# Side-chain substitutions in a minibinder against a cyanobacterial WGR domain

Target, a WGR domain-containing protein from Cyanophyceae (possibly a single domain of it): MGRIAYQFKLWKSAEWRRGERVYWCEVKQDLFGSWVVLRHWRGVKSGKWGMKETVCESYADAETLFEVVAKRREKRNYVRVEG

Starting design, a 79-residue minibinder: NEDEEILILIHILSYLIMRAKSPKIKKIILELLQEVFEENGKYKFAKKVKKEINNSDPSDYMRIFIEIKREFLKEVKKR

Modelled complex:
């Protein structure tokens, strides 16, 4: 905690929906300060949550991945409802 | 500042809820989030957590956490 600087101003997220399908993506730091892209989604029938965390070398790399995720959601006909 | 301390506590809780396997444990973590907000004077957010716990199916506890964390971060970033 004392050594780790959390740059909360740079943290961001977005949410996409397609019918009952929901997809969230966050750019943030993990507990150790490493930049990560955290993806969450909820399936239609199961109610189960999926999650994937990708550790990135930098904020710039995380933001690039976030934009890839965003474009992929748009290609799959998701509508951005937050972020 | 106080908001940054709250965010650190929420970040720790976020780590825990992602690893909690049962809805009972996820609920406990949401209740801890409510207490963090209450202890730090964030009564609007505390009431929202309480309302969502009471009105939602346990399968939604992860979504509730994600949404409330997002809303609080937005407010912190406005300042």
């Amino acid at each position: 905690m004392g050594r780790i600087a959390y740059q909360f101003k740079l943290w961001k997220s977005a949410e996409w929906r397609r019918g009952e399908r929901v997809y969230w993506c966050e750019v943030k730091q993990d507990l150790f300060g490493s930049w990560v892209v955290l993806r969450h989604w909820r399936g239609v029938k199961s109610g189960k949550w999926g999650m994937k965390e990708t550790v990135c070398e930098s904020y710039a790399d995380a933001e690039t991945l976030f934009e890839v995720v965003a474009k992929r959601r748009e290609k799959r006909n998701y509508v951005r409802v937050e972020g | 500042n106080e908001d940054e301390e709250i965010l650190i506590l929420i970040h720790i809780l976020s780590y825990l809820i992602m690893r909690a396997k049962s809805p009972k444990i996820k609920k406990i973590i949401l209740e801890l989030l409510q207490e963090v907000f209450e202890e730090n004077g964030k009564y609007k957010f505390a009431k929202k957590v309480k309302k969502e716990i009471n009105n939602s199916d346990p399968s939604d506890y992860m979504r509730i956490f994600i949404e409330i964390k997002r809303e609080f971060l937005k407010e912190v970033k406005k300042r």

The site was a face of the target's β-sheet, bearing Trp24, Leu38, His40, Trp49 and Met51 among charged side chains. Beside it lay the target's helical Phe8 and Lys9 and its loop residues Tyr6, Trp11 and Leu31. The binder lay against this surface with helices 1 and 4.

All structures and outcomes here were predicted by a model, and none was tested experimentally. Each design carried one substitution and was compared with its parent, the best design up to that point.

## I66L

Binder Ile66, in helix 4, packed against target Trp24 and His40. The leucine design was predicted to bind about as well as the parent, which was kept. Leucine reached the same rings with small changes in neighboring contacts, suggesting that either aliphatic shape fitted.

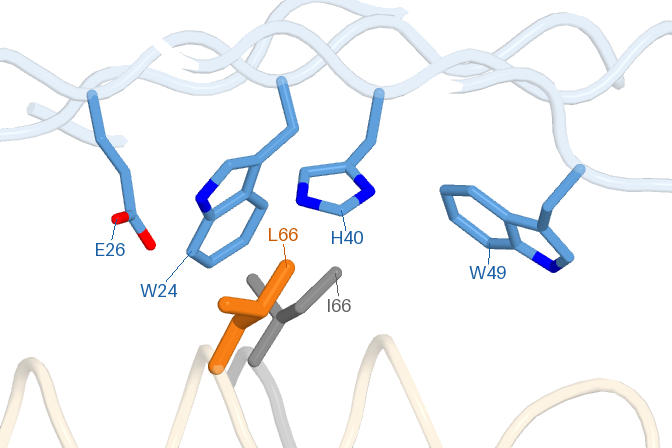
I66L near target Trp24, Glu26, His40 and Trp49, with the old side chain in gray, the new one in orange and target residues in blue. Throughout, dashed lines are the polar contacts of just the one model drawn; a bond that most other predictions lack is treated as absent in the text.

## R70K

One turn along, binder Arg70 formed a salt bridge with target Glu15 and rested against target Glu82. Lysine was computed to be unfavorable and was dropped. The binder could no longer be placed reliably, so there were no contacts to explain why a swap that preserved the charge fared poorly.

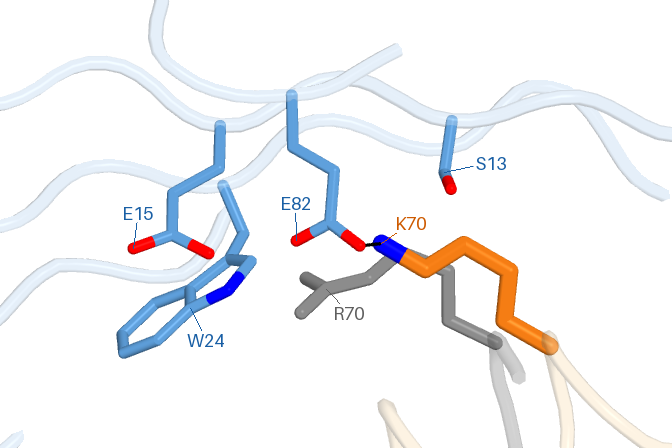
R70K with target Ser13, Glu15, Trp24 and Glu82.

## D60H

Binder Asp60, early in helix 4, paired with target Arg42. Histidine was computed to be neutral, and the parent stayed. A hydrogen bond to Arg42 replaced the salt bridge, and binder Ile66 gained contact with target Trp49. A negative charge seemed dispensable here.

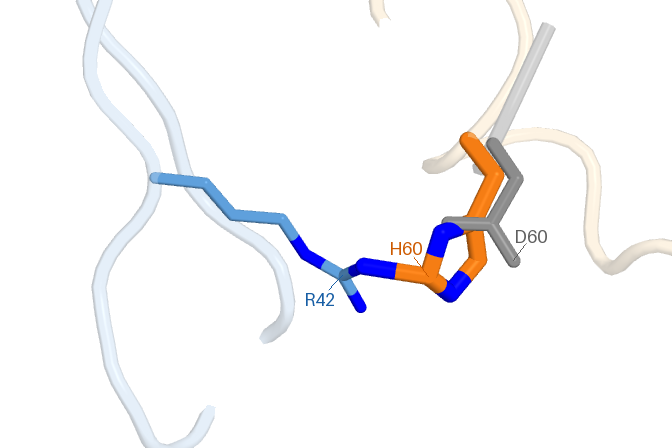
D60H beside target Arg42.

## R79L

The binder's C-terminal Arg79 only grazed target Lys9. Leucine left predicted binding essentially unchanged and was not adopted. It made no lasting contact with the target, as might be expected at a loose chain end.

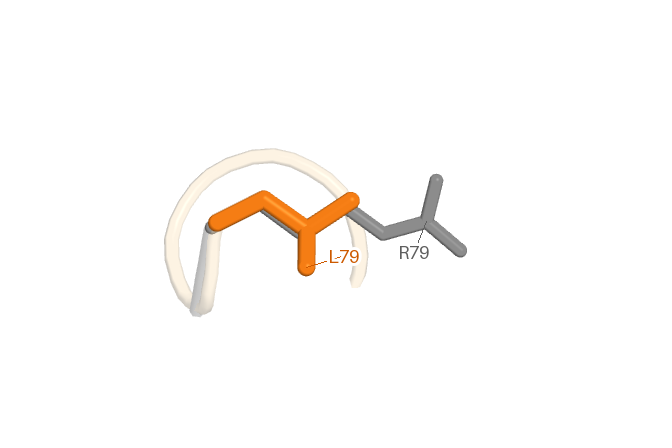
R79L, with no target residue near enough to show.

## K77S

Binder Lys77, late in helix 4, lay against target Lys9 and hydrogen-bonded to the backbone of target Trp11. The serine design was predicted to bind worse and was discarded. Its placement on the target became uncertain, probably because serine was too short to reach that backbone.

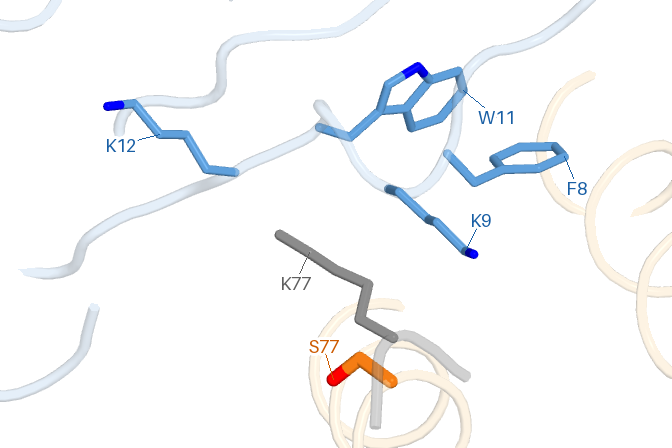
K77S with target Phe8, Lys9, Trp11 and Lys12.

## R79K

Binder Arg79, which brushed target Lys9, was next changed to lysine. The computed effect was negligible, so arginine stayed. Like leucine, lysine found no persistent partner, suggesting that the terminus contributed little whether charged or not.

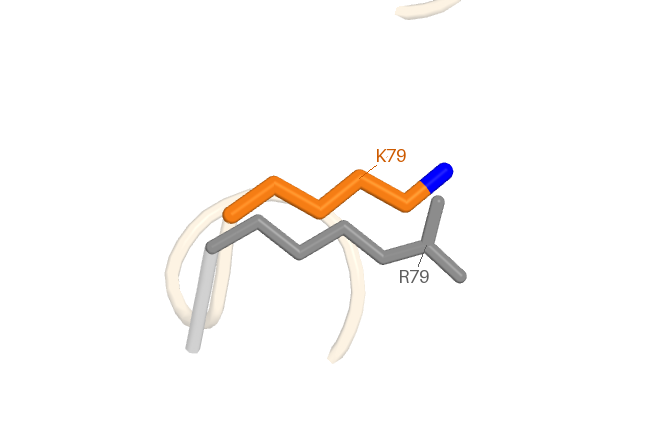
R79K, with no target residue in close range.

## K74R

In helix 4, binder Lys74 formed a salt bridge with target Glu82. Predicted binding with arginine matched that of the parent, which was retained. The bridge survived, and either cation appeared to serve.

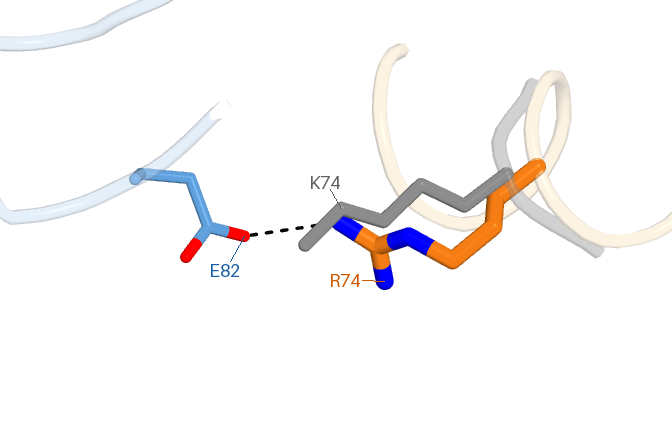
K74R opposite target Glu82.

## M18K

Binder Met18, in helix 1, sat on target Leu38, His40 and Met51. Substituting lysine was computed to be unfavorable, and methionine remained. No dependable binding arrangement emerged. Lysine is similarly long and flexible, but it likely paid a price for bringing a charge into this largely nonpolar patch.

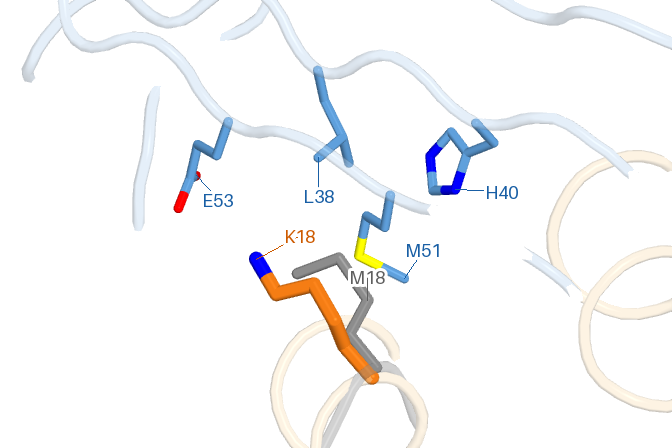
M18K with target Leu38, His40, Met51 and Glu53.

## E67I

Binder Glu67, in helix 4, paired with target Arg17 but also lay near the like charge of target Glu15. Isoleucine made no appreciable difference to predicted binding and was not kept. It had no stable target contact, so the lost attraction and the relieved repulsion may have roughly cancelled.

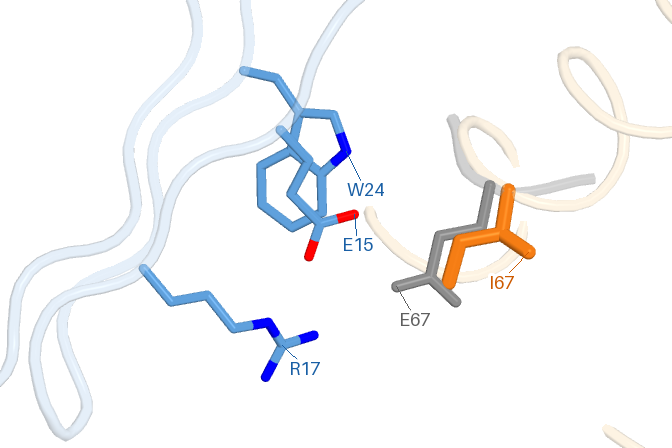
E67I with target Glu15, Arg17 and Trp24.

## L7G

Binder Leu7, in helix 1, packed against the ring of target Phe8. With glycine, the design was predicted to bind worse and was set aside. The model could not settle on a complex. Glycine removes the nonpolar side chain and also tends to destabilize helices, and either could have been responsible.

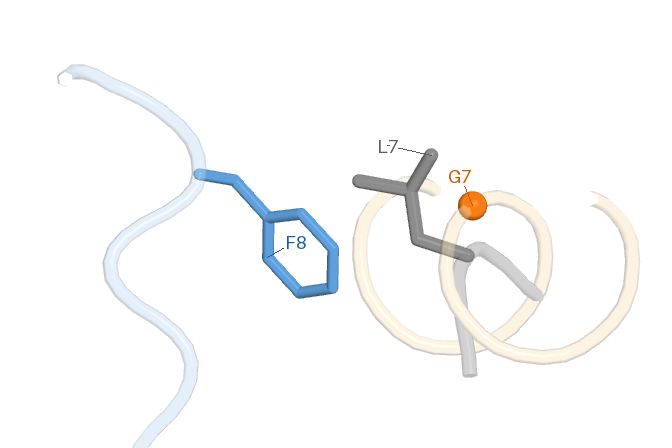
L7G beside target Phe8.

## H11N

Binder His11, in helix 1, was surrounded by target Tyr6, Trp11, Lys28, Asp30 and Leu31, and hydrogen-bonded to the backbone of target Gln29 and Asp30. The asparagine design was predicted to bind far better and became the parent.

Asn11 kept the packing on target Trp11 and Leu31 and the bond to the Gln29 backbone, and it added a hydrogen bond to target Lys28. One turn away, binder Tyr15 now touched target Lys28 and Asp30 and hydrogen-bonded to target Glu53. The smaller amide probably fitted this crowded, partly polar spot better than the ring, letting the tyrosine settle against the sheet.

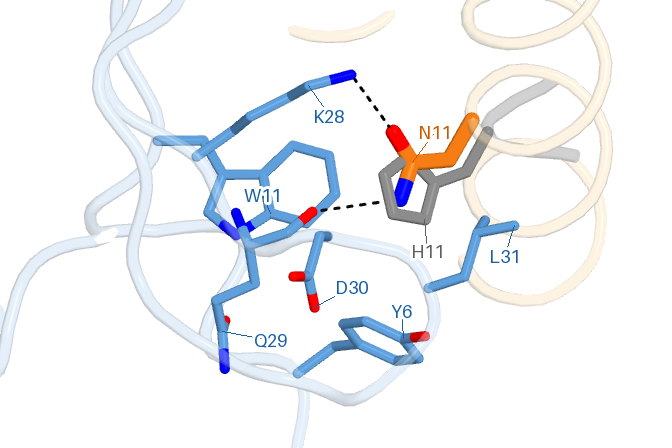
H11N among target Tyr6, Trp11, Lys28, Gln29, Asp30 and Leu31.

## I12W

In the H11N parent, the adjacent binder Ile12 touched target Leu31. Tryptophan was computed to be unfavorable and was not carried forward. It still packed on Leu31, but binder Asn11 lost that residue, and binder Tyr15 lost its packing on target Lys28 and Asp30. The bulky indole seemed to push its neighbors out of place.

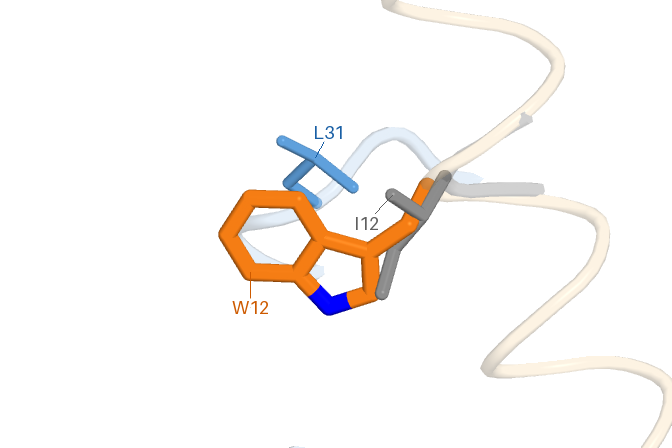
I12W against target Leu31.

## I8F

Binder Ile8, also in helix 1, packed on target Tyr6. Phenylalanine gave a design predicted to bind worse, so isoleucine stayed. The new ring touched both target Tyr6 and Leu31, and binder Glu4 and Leu7 gained contacts too. However, binder Asn11 no longer packed on target Trp11 or Leu31, and binder Ser14 lost its hydrogen bond to target Lys28. The extra packing apparently came at the expense of more valuable interactions.

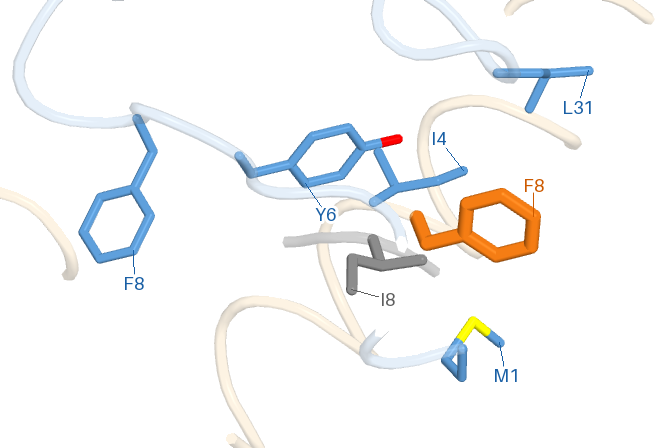
I8F with target Met1, Ile4, Tyr6, Phe8 and Leu31.

## Y15R

Binder Tyr15 lay across target Lys28, Asp30, Leu31 and Glu53, hydrogen-bonding to the last. Arginine was computed to be strongly unfavorable and was rejected. The binder's position became unreliable. Although the nearby carboxylates might have welcomed a cation, the site probably needed the ring's packing, and target Lys28 may have repelled the new charge.

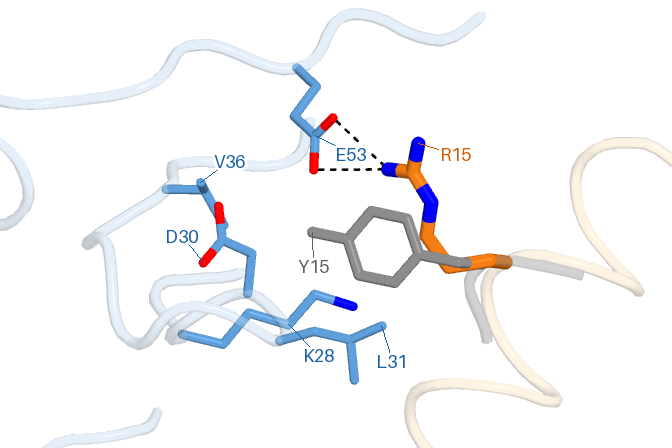
Y15R with target Lys28, Asp30, Leu31, Val36 and Glu53.

## R70N

Back in helix 4, binder Arg70 still bridged to target Glu15 and touched target Glu82. The asparagine design was predicted to bind better, making H11N/R70N the parent.

Asn70 only skimmed target Ser13, Trp24 and Glu26. Binder Ile66 gained packing on target Trp49, while binder Tyr15 lost its contact with target Lys28. These contacts did not clearly explain the gain, though a short, neutral side chain may have let the helix seat more comfortably.

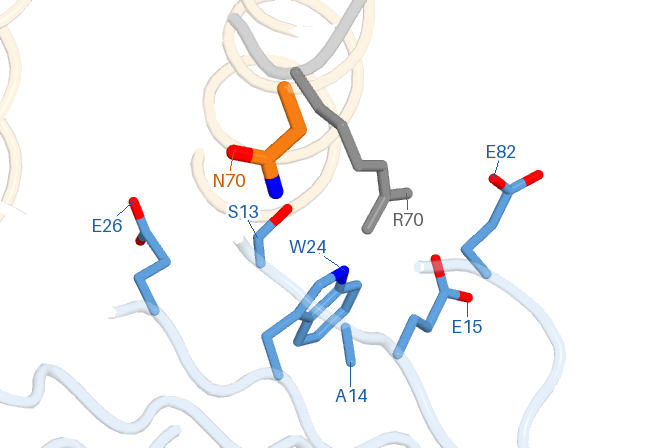
R70N with target Ser13, Ala14, Glu15, Trp24, Glu26 and Glu82.

## N70K

Binder Asn70, in light contact with target Ser13, Trp24 and Glu26, was then replaced by lysine. This design was predicted to bind far worse, and asparagine was retained.

Lys70 formed a salt bridge with target Glu15 and packed on target Trp24, and binder Arg19 paired with target Glu53. Yet binder Tyr15 lost its contacts with target Asp30 and Glu53, including the hydrogen bond. The new salt bridges evidently did not compensate. With lysine trailing arginine earlier and asparagine now, position 70 seemed better served by a short, neutral residue than by a long cation.

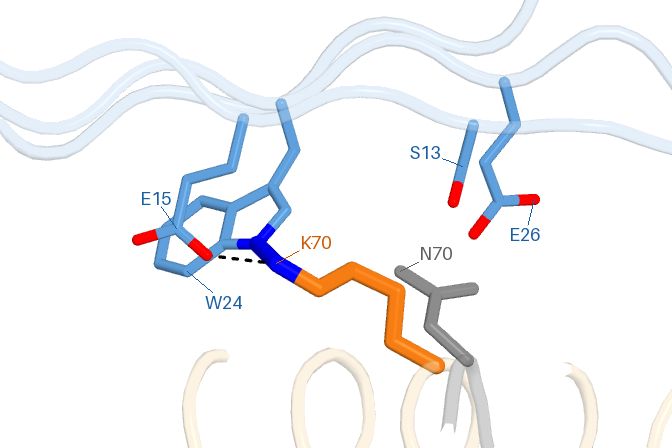
N70K with target Ser13, Glu15, Trp24 and Glu26.

## K77F

In this parent, binder Lys77 packed on target Lys9 and hydrogen-bonded to the backbone of target Lys9 and Trp11. Phenylalanine was computed to be highly unfavorable, leaving the parent in place.

The ring packed against target Trp11 and Lys12, and the whole binder shifted. Helix 1 made new nonpolar contacts, but binder Asn11 lost target Trp11, binder Ser14 lost target Lys28, and binder Tyr15 lost target Asp30. Together with the serine result, this suggested that position 77 needed both reach and a hydrogen-bond donor.

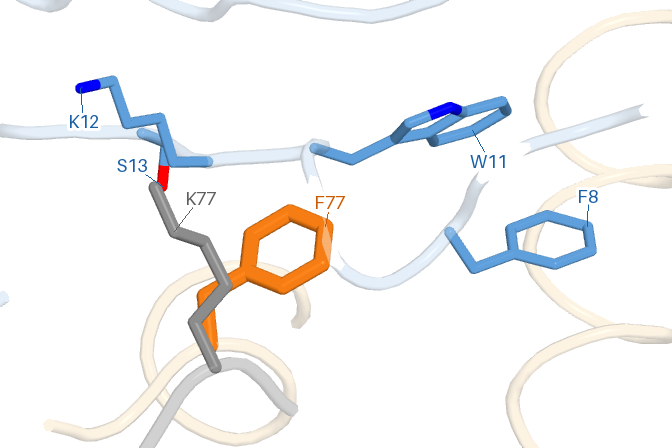
K77F with target Phe8, Trp11, Lys12 and Ser13, the old binder superposed on the new pose.

## The resulting design

The best design overall was H11N/R70N: NEDEEILILINILSYLIMRAKSPKIKKIILELLQEVFEENGKYKFAKKVKKEINNSDPSDYMRIFIEIKNEFLKEVKKR

It was predicted to bind far better than the starting design, and its interface was modelled with confidence.

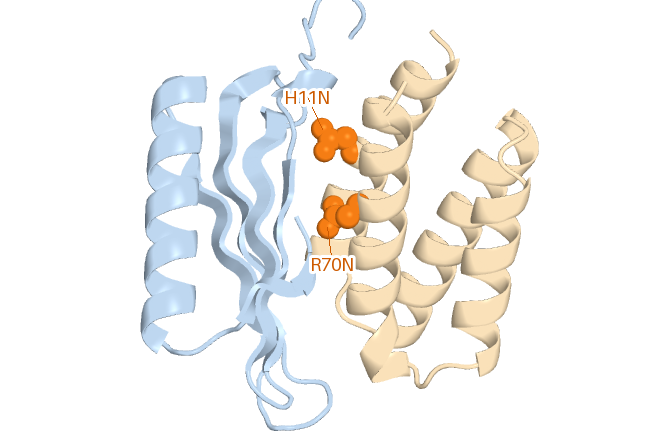
The final complex, with the target in pale blue, the binder in pale orange and the side chains that differ from the start as orange spheres.

## What this target wants from a binder

On binder helix 1, the predictions favored a small amide at position 11, bonding to target Lys28 and the Gln29 backbone, and tyrosine at 15, reaching target Glu53. They also favored nonpolar side chains at binder position 7, against target Phe8, and at 18, against target Leu38, His40 and Met51.

On binder helix 4, they favored lysine at 77 to bond to the target backbone, and asparagine over arginine or lysine at 70. Either isoleucine or leucine suited position 66, over target Trp24 and His40. Binder positions 60, 67, 74 and 79 tolerated the substitutions tried.

The predictions argued against aromatic bulk at binder positions 8, 12 and 77, positive charge at 15, 18 and 70, and shortening the side chains at 7 and 77. Added packing or salt bridges brought no predicted benefit when they disturbed the contacts of binder Asn11 and Tyr15.